# Mutations in an antibody Fv against an archaeal SHSP domain

A surface that mixes exposed hydrophobic side chains with lysine, arginine and glutamate poses a chemical problem: a binder must cover the nonpolar groups without stranding charges away from water. The site studied here, on the strands and loops of an archaeal small heat shock protein (SHSP) domain-containing protein, was such a surface. No affinities or structures were measured; all poses and outcomes were computed.

Target sequence: MEPLTHVEEIEDSIIIYVDLPFVRKEDISIYLRGRLLEISAVTKVSVEKFNFGVFHRREEMKKFRKVFSLPYEVEPHSAKAKYQNGILKITLKKKVKREEIKVR

Starting Fv: VH: EVQLVQSGPEVKKPGASIKVSCRASGYTFNDHDITWVRQAPGQGLEWMGWINPDLGFTNSAQKFQGRVTMTTDTSTSTAYMEVRSLRSDDTAVYYCARVDLDPLSEDQFAYWGQGTLVTVSS VL: DIVMTQSPLSLPVTLGQPASISCRSSRGVVDSEGNTYLNWFQQRPGQSPRRLIHNASNRDSGVPDRFSGSGSRTDFTLKISRVEAEDVGVYYCMQSLEARYTFGQGTKVEIK

This is the structural model for those sequences.
């Protein structure tokens, strides 16, 4: 299942918001390889049904996965992740660019 | 089968703009990036930029920043590349290619458009 | 941007003889896990480019085993063990480590 994802760019960072309802933060995996970002999570969802005057309850597994390439290189050690209210917020700092100075 | 079909050749005058299309089929359009590469007559390959159709991410070569706009239309599975303020040295064959999100994939650059010749002359 | 420099730029070869093309990058094209983002492309006359090698040494599907890639970090080599007539064309190295991909200048392989 592909989660809803929103992205904000600011001067030195990219901020990624991923909608992961009913997920425990310890069940979230964030994987960064070069510019490839993978976010995954699993959750159990309780489903209640009422049939013939009887309540039925069962747990269902829901898997979330989102994969994409970042638009630029980031500092991998700068990654910060916060999960609140069903939303995962990932903050990544843009990699500092090295400028070539030509000798004239 | 995966196919990328580009728009036909065009002749333009300096100062005009050109918008090349690349229609994709045979896969889920939003699952892969589209890259643009050009080749002037008798010259090497020059990477121009890429676009992610799903999230709208783009990046482009420094020399094209400010002159090149890449867009997509997911309803038609079509990528577009526009070059503004054309000069004679923009005469080239322009290619689109599908790029897998994993840069180590065996198929990352397996599918290319046929190329679009754009000639800029006065 | 990472600059890719190829040598030689023109390579006349005799059928059945080996060919060797060098590529040097201005910075390492390796990530922290050791993956090498170095690609080799072939472009036959009048055709779209075709990738031959990824990860510096891995052949793409359907590429003949006479093509091999080697090298590390900044210095890479493409070898053709025995050149065939169909190998005529221009060969490019390209780095895909950084978001702005860069090609080498190309090496034109011709049969002498």

Numbering ran sequentially along each chain, without an antibody scheme. Antibody residues are marked heavy or light, and all others belong to the target. Each step was built on and compared with the reference, the best design up to then.

## Step 1: heavy Trp54 and Ile99

The heavy chain received tryptophan in place of Asp54 and isoleucine in place of Val99. The aspartate, in CDR-H2, had formed a salt bridge with Lys66 but lay near the like-charged Glu2; the valine had no steady target contact.

The pair was predicted to strengthen binding and became the reference. Heavy Trp54 packed against Thr5, Val18, Ile39, Phe64, Lys66 and Phe68, while heavy Ile99 made no lasting contact. Heavy Asp31 took over the Lys66 salt bridge, and heavy Asp33 gained a hydrogen bond to Ser69. Covering a largely nonpolar patch plausibly helped, although neither mutation was tried alone.

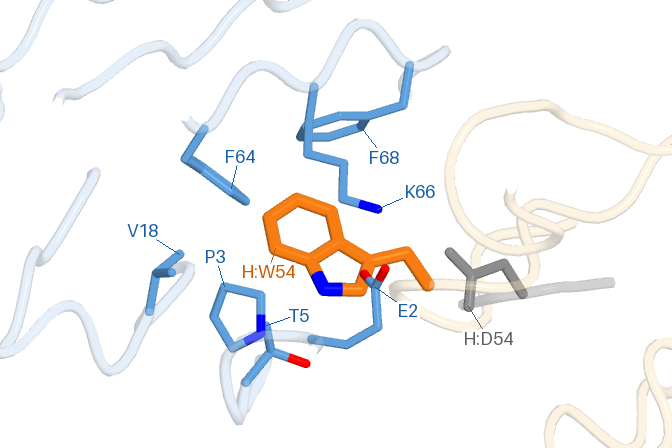
Tryptophan in place of heavy Asp54 near Val18, Phe64, Lys66 and Phe68, with the old side chain gray, the new one orange and the target blue. Here and below, any dashes link polar atoms that lie close in one sampled model; the text counts only contacts that most of the models share.

## Step 2: heavy Leu54

Leucine was put in place of heavy Trp54, which had covered the patch around Val18, Phe64 and Phe68.

This mutation was predicted to weaken binding greatly, and no reliable pose emerged. Hydrophobicity alone appeared insufficient: leucine probably lacked the reach and broad face of the indole ring.

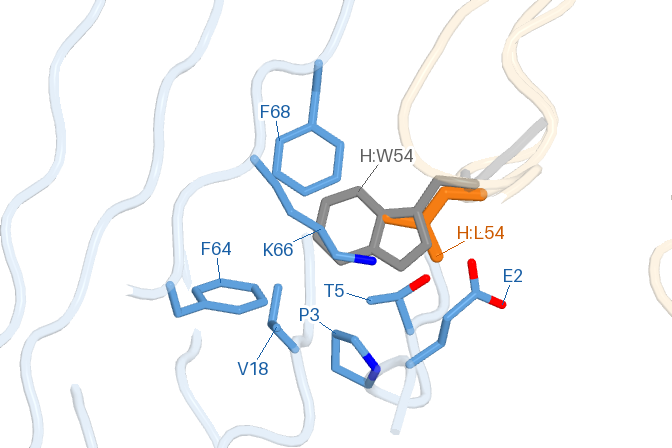
Leucine in place of heavy Trp54, with Val18, Phe64 and Phe68.

## Step 3: heavy Thr55 and Ser57, light Gly35

This step put threonine in place of heavy Leu55, serine in place of heavy Phe57 and glycine in place of light Asn35. The leucine had packed against Thr5, Val7, Ile16 and Phe68, and the phenylalanine against Val7, Ile14, Ile16, Phe68, Leu70 and Pro71. The asparagine had only grazed Arg33.

Binding was predicted to weaken sharply, with no dependable placement of the Fv. Small polar side chains would likely leave this hydrophobic surface uncovered, though the individual effects were unresolved.

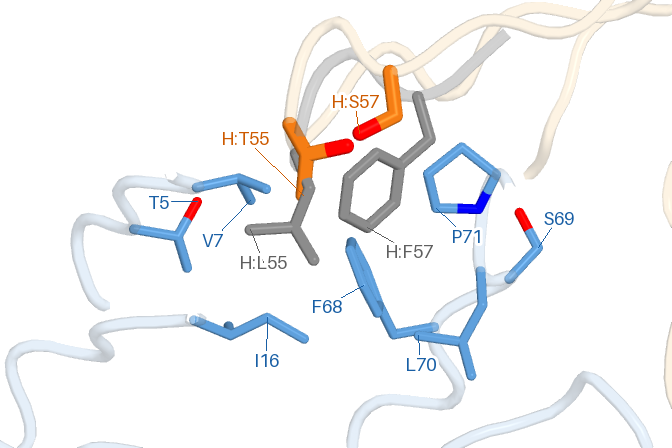
Serine in place of heavy Phe57 and threonine in place of heavy Leu55, near Val7, Ile16 and Phe68.

## Step 4: heavy Glu31 and Ser102

The heavy chain took glutamate in place of Asp31, which had paired with Lys66, and serine in place of Asp102, which had bridged to Arg33 and Arg65 and packed against Val67.

Together they were predicted to weaken binding. The glutamate kept its salt bridge, but the serine only brushed Leu36 and Val67, and heavy Asp33 lost its bond to Ser69. Heavy Leu104 gained a backbone hydrogen bond to Arg65. Looser CDR-H3 contact may have contributed, but neither mutation was isolated.

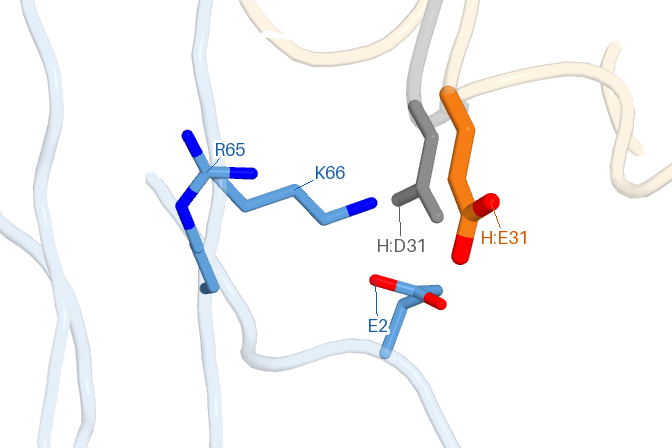
Glutamate in place of heavy Asp31, with Glu2, Arg65 and Lys66.

## Step 5: heavy Tyr57, light Trp99

Tyrosine in place of heavy Phe57 was combined with tryptophan in place of light Ala99. The former residue had rested on the Ile14 and Leu70 patch, the latter against Arg35.

The combination was predicted to weaken binding severely and gave no trustworthy pose. A hydroxyl among nonpolar groups, crowding near Arg35, or both could have been responsible.

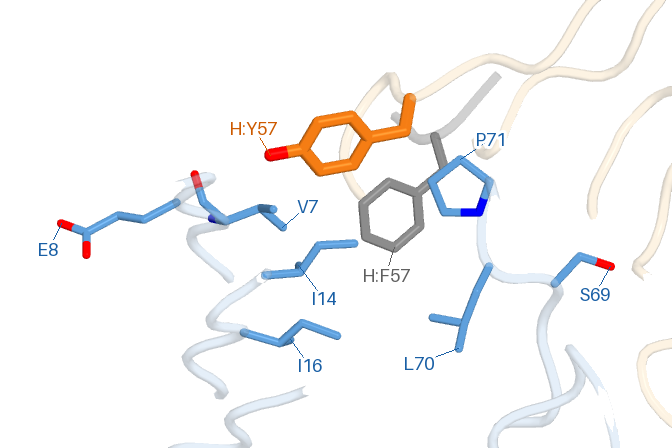
Tyrosine in place of heavy Phe57, overlaid on the reference pose near Val7, Ile14 and Leu70.

## Step 6: heavy Leu54, His102 and Asp110

The heavy chain received leucine in place of Trp54, histidine in place of Asp102 and aspartate in place of Ala110. The tryptophan had covered the Phe64 patch, the original aspartate had bridged to Arg33 and Arg65, and the alanine had no steady contact.

A large weakening of binding was predicted, and the pose was uncertain. The leucine had done as much alone, so little could be inferred about its companions.

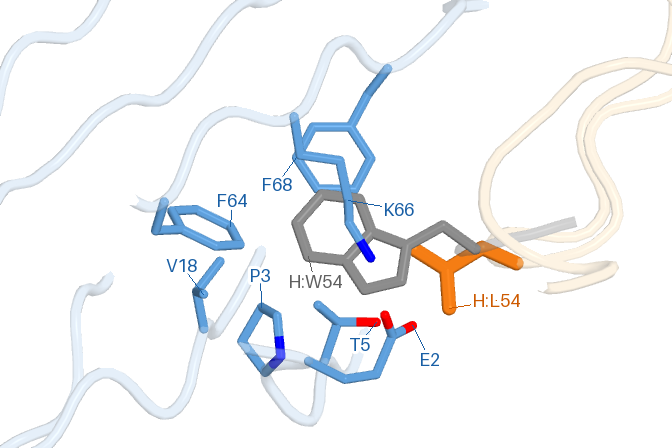
Leucine in place of heavy Trp54, beside Thr5, Phe64 and Lys66.

## Step 7: heavy Leu54, Pro101 and Tyr102

Leucine in place of heavy Trp54 was joined by proline in place of heavy Leu101 and tyrosine in place of heavy Asp102. Besides the tryptophan's packing and the aspartate's salt bridges, the old residues had offered only a glancing contact with Leu36.

These mutations were predicted to weaken binding markedly, leaving no credible pose. Losing the tryptophan was again a sufficient explanation.

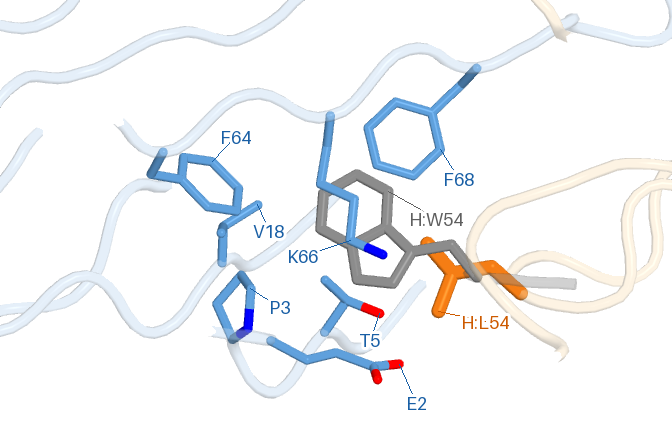
Leucine in place of heavy Trp54, near Val18, Lys66 and Phe68.

## Step 8: heavy Thr30, Asn102 and Lys105

The heavy chain took threonine in place of Asn30, asparagine in place of Asp102 and lysine in place of Ser105. The original asparagine had packed against Glu2, the aspartate had engaged Arg33, Arg65 and Val67, and the serine had no steady partner.

This set was predicted to strengthen binding and became the reference. The threonine hydrogen-bonded to Glu2, while both new CDR-H3 residues packed against Val67, a contact suited to lysine's long aliphatic stem. The aspartate's salt bridges thus appeared dispensable in this combination, though credit could not be divided.

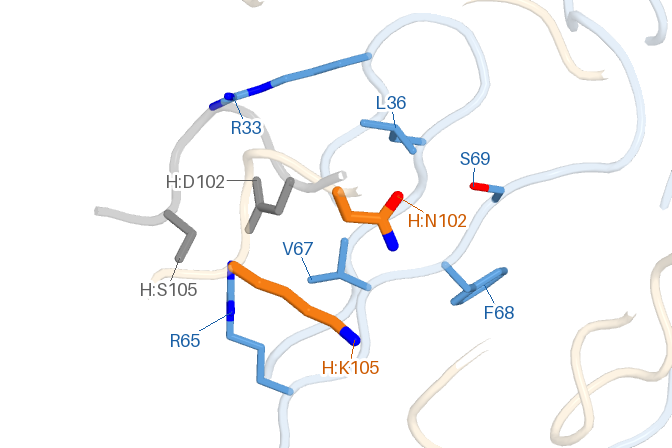
Asparagine in place of heavy Asp102 and lysine in place of heavy Ser105, with Arg33, Arg65 and Val67.

## Step 9: heavy Arg57, light Pro98

Arginine was put in place of heavy Phe57, and proline in place of light Glu98. The phenylalanine had covered its hydrophobic patch, and the glutamate had made a backbone hydrogen bond to Arg35.

Binding was predicted to weaken greatly, without a reliable pose. Burying a charge there would probably be costly, and proline may also have distorted CDR-L3.

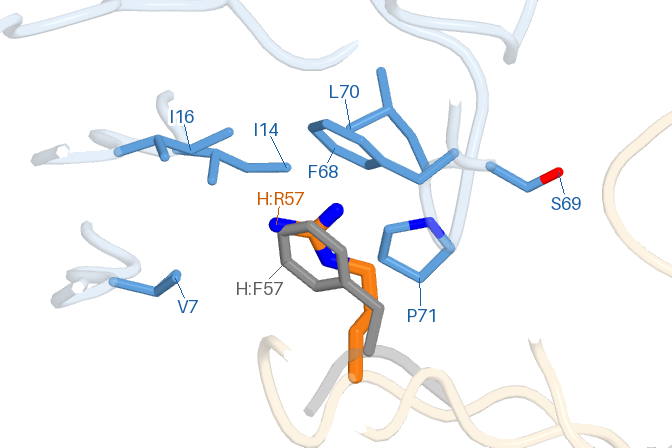
Arginine in place of heavy Phe57, overlaid on the reference pose near Ile14, Ile16 and Phe68.

## Step 10: heavy Lys57, light Tyr99 and Asp101

This variant carried lysine in place of heavy Phe57, tyrosine in place of light Ala99 and aspartate in place of light Tyr101. The phenylalanine had lain against Ile14 and its neighbours; the alanine had packed against Arg35, which the original tyrosine had just reached.

The trio was predicted to weaken binding severely, and no convincing complex emerged. Lysine likely suited the nonpolar patch poorly, but the light-chain mutations could also have mattered.

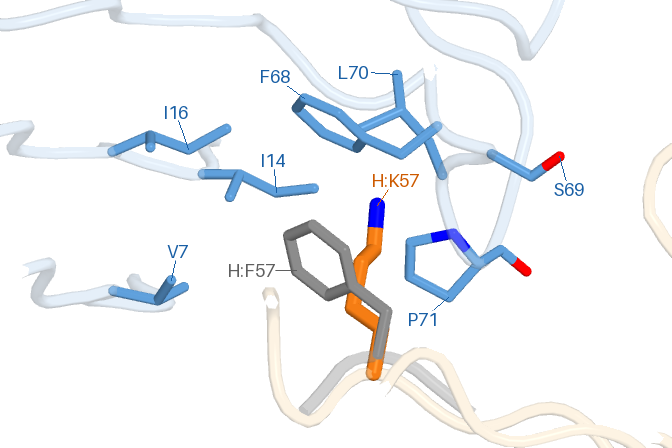
Lysine in place of heavy Phe57, overlaid on the reference pose near Val7, Leu70 and Pro71.

## Step 11: heavy Ile30 and Ile55

Isoleucine went in place of both heavy Thr30, which had hydrogen-bonded to Glu2, and heavy Leu55, which had touched Thr5, Val7, Ile16 and Phe68.

Predicted binding was essentially unchanged, and the reference stood. Heavy Ile30 packed against Glu2, and heavy Ile55 retained only Val7 and Phe68. A new hydrogen bond from heavy Trp54 to the Pro3 backbone and packing of heavy Asn102 against Leu36 may have offset the losses.

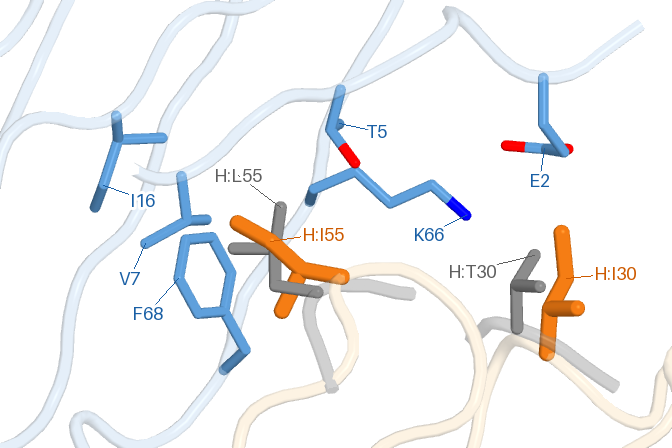
Isoleucine in place of heavy Leu55 and Thr30, with Glu2, Val7 and Phe68.

## Step 12: light Tyr35

Tyrosine was put in place of light Asn35, a CDR-L1 residue that then had no steady target contact.

The mutation was predicted to strengthen binding and was carried into the reference. The tyrosine only skimmed Arg33, too little to explain the gain. However, heavy Asn102 and heavy Leu104 now packed against Leu36, and heavy Lys105 hydrogen-bonded to the Val67 backbone. Heavy Leu104 left Arg33, and light Glu98 lost its bond to Arg35. The ring may have acted indirectly by reseating CDR-H3.

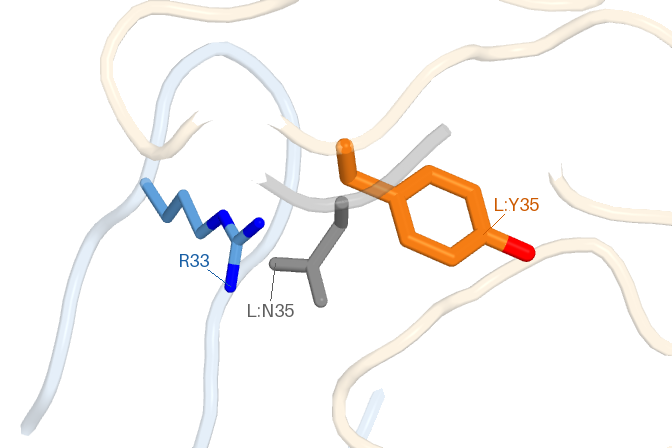
Tyrosine in place of light Asn35, with Arg33.

## Step 13: heavy Thr59, light Met33 and Arg99

This step introduced threonine in place of heavy Asn59, methionine in place of light Glu33 and arginine in place of light Ala99. The asparagine had hydrogen-bonded to the Pro71 backbone, the glutamate had packed against Arg33, and the alanine against Arg35 and Pro71.

The changes were predicted to weaken binding greatly and left the pose unresolved. A lost hydrogen bond, removal of an acid near Arg33, and crowding or repulsion at Arg35 were all possible causes.

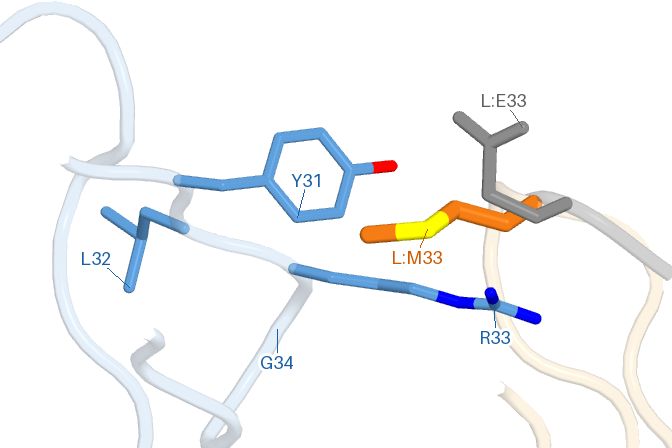
Methionine in place of light Glu33, overlaid on the reference pose near Tyr31 and Arg33.

## Step 14: light Asp98

Aspartate was put in place of light Glu98, which had made only marginal contact with Arg35.

Predicted binding stayed about level, so the reference was kept. The shorter acid likewise grazed Arg35, suggesting that length mattered little here. Heavy Trp54 lost contact with Ile39 at no evident cost.

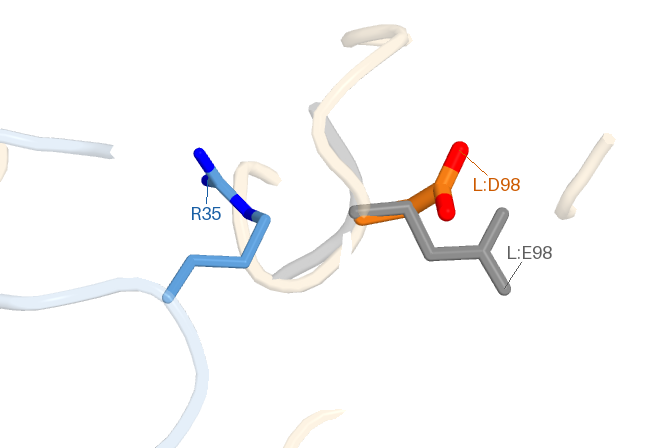
Aspartate in place of light Glu98, with Arg35.

## Step 15: heavy Ser109

Serine was put in place of heavy Phe109, a CDR-H3 residue without steady target contact.

No appreciable change in binding was predicted, and the mutation was not retained. The serine also stayed clear of the target, which probably explained the indifference.

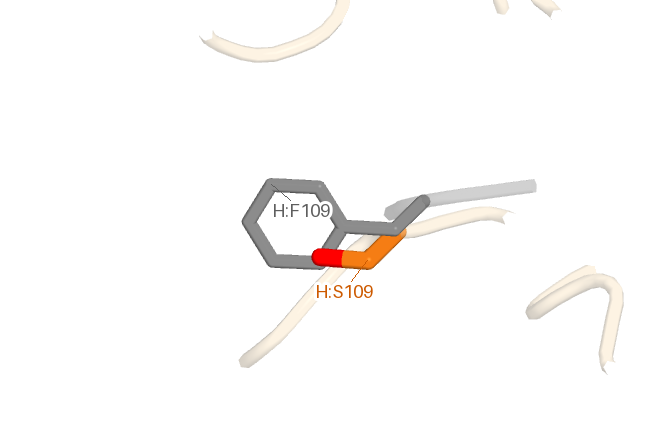
Serine in place of heavy Phe109, with no target residue close enough to draw.

## The resulting design

The best design came from step 12 and carried heavy Thr30, Trp54, Ile99, Asn102 and Lys105, with light Tyr35. It was predicted to bind far more strongly than the starting Fv, with moderate confidence in the modelled interface.

Final Fv: VH: EVQLVQSGPEVKKPGASIKVSCRASGYTFTDHDITWVRQAPGQGLEWMGWINPWLGFTNSAQKFQGRVTMTTDTSTSTAYMEVRSLRSDDTAVYYCARIDLNPLKEDQFAYWGQGTLVTVSS VL: DIVMTQSPLSLPVTLGQPASISCRSSRGVVDSEGYTYLNWFQQRPGQSPRRLIHNASNRDSGVPDRFSGSGSRTDFTLKISRVEAEDVGVYYCMQSLEARYTFGQGTKVEIK

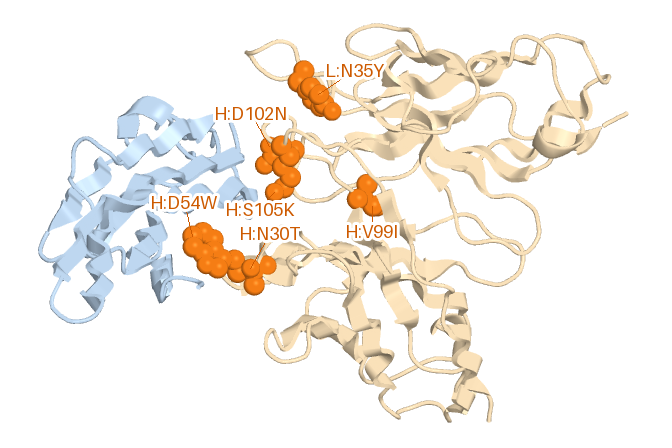
The final complex, with the target pale blue, the Fv pale orange and side chains differing from the start as orange spheres.

## What the predictions favored

The predictions favored a hydrophobic CDR-H2 across the target's strands: tryptophan at heavy 54, leucine or isoleucine at heavy 55, and phenylalanine at heavy 57. Heavy Trp50 and heavy Asn59 extended this contact to Pro71. In CDR-H3, heavy residues 102 to 105 packed against Leu36 and Val67 and bonded to the target backbone, with no acid required at heavy 102.

At the rim, the best model paired heavy Asp31 with Lys66 and light Asp31 with Arg33. Tyrosine was preferred to asparagine at light 35, and light Ala99 fitted against Arg35 and Pro71.

The clearest mutation to avoid was leucine in place of heavy Trp54. Polar or charged residues at heavy 57 and bulky ones at light 99 were also consistently disfavored, although they were tried only alongside other mutations.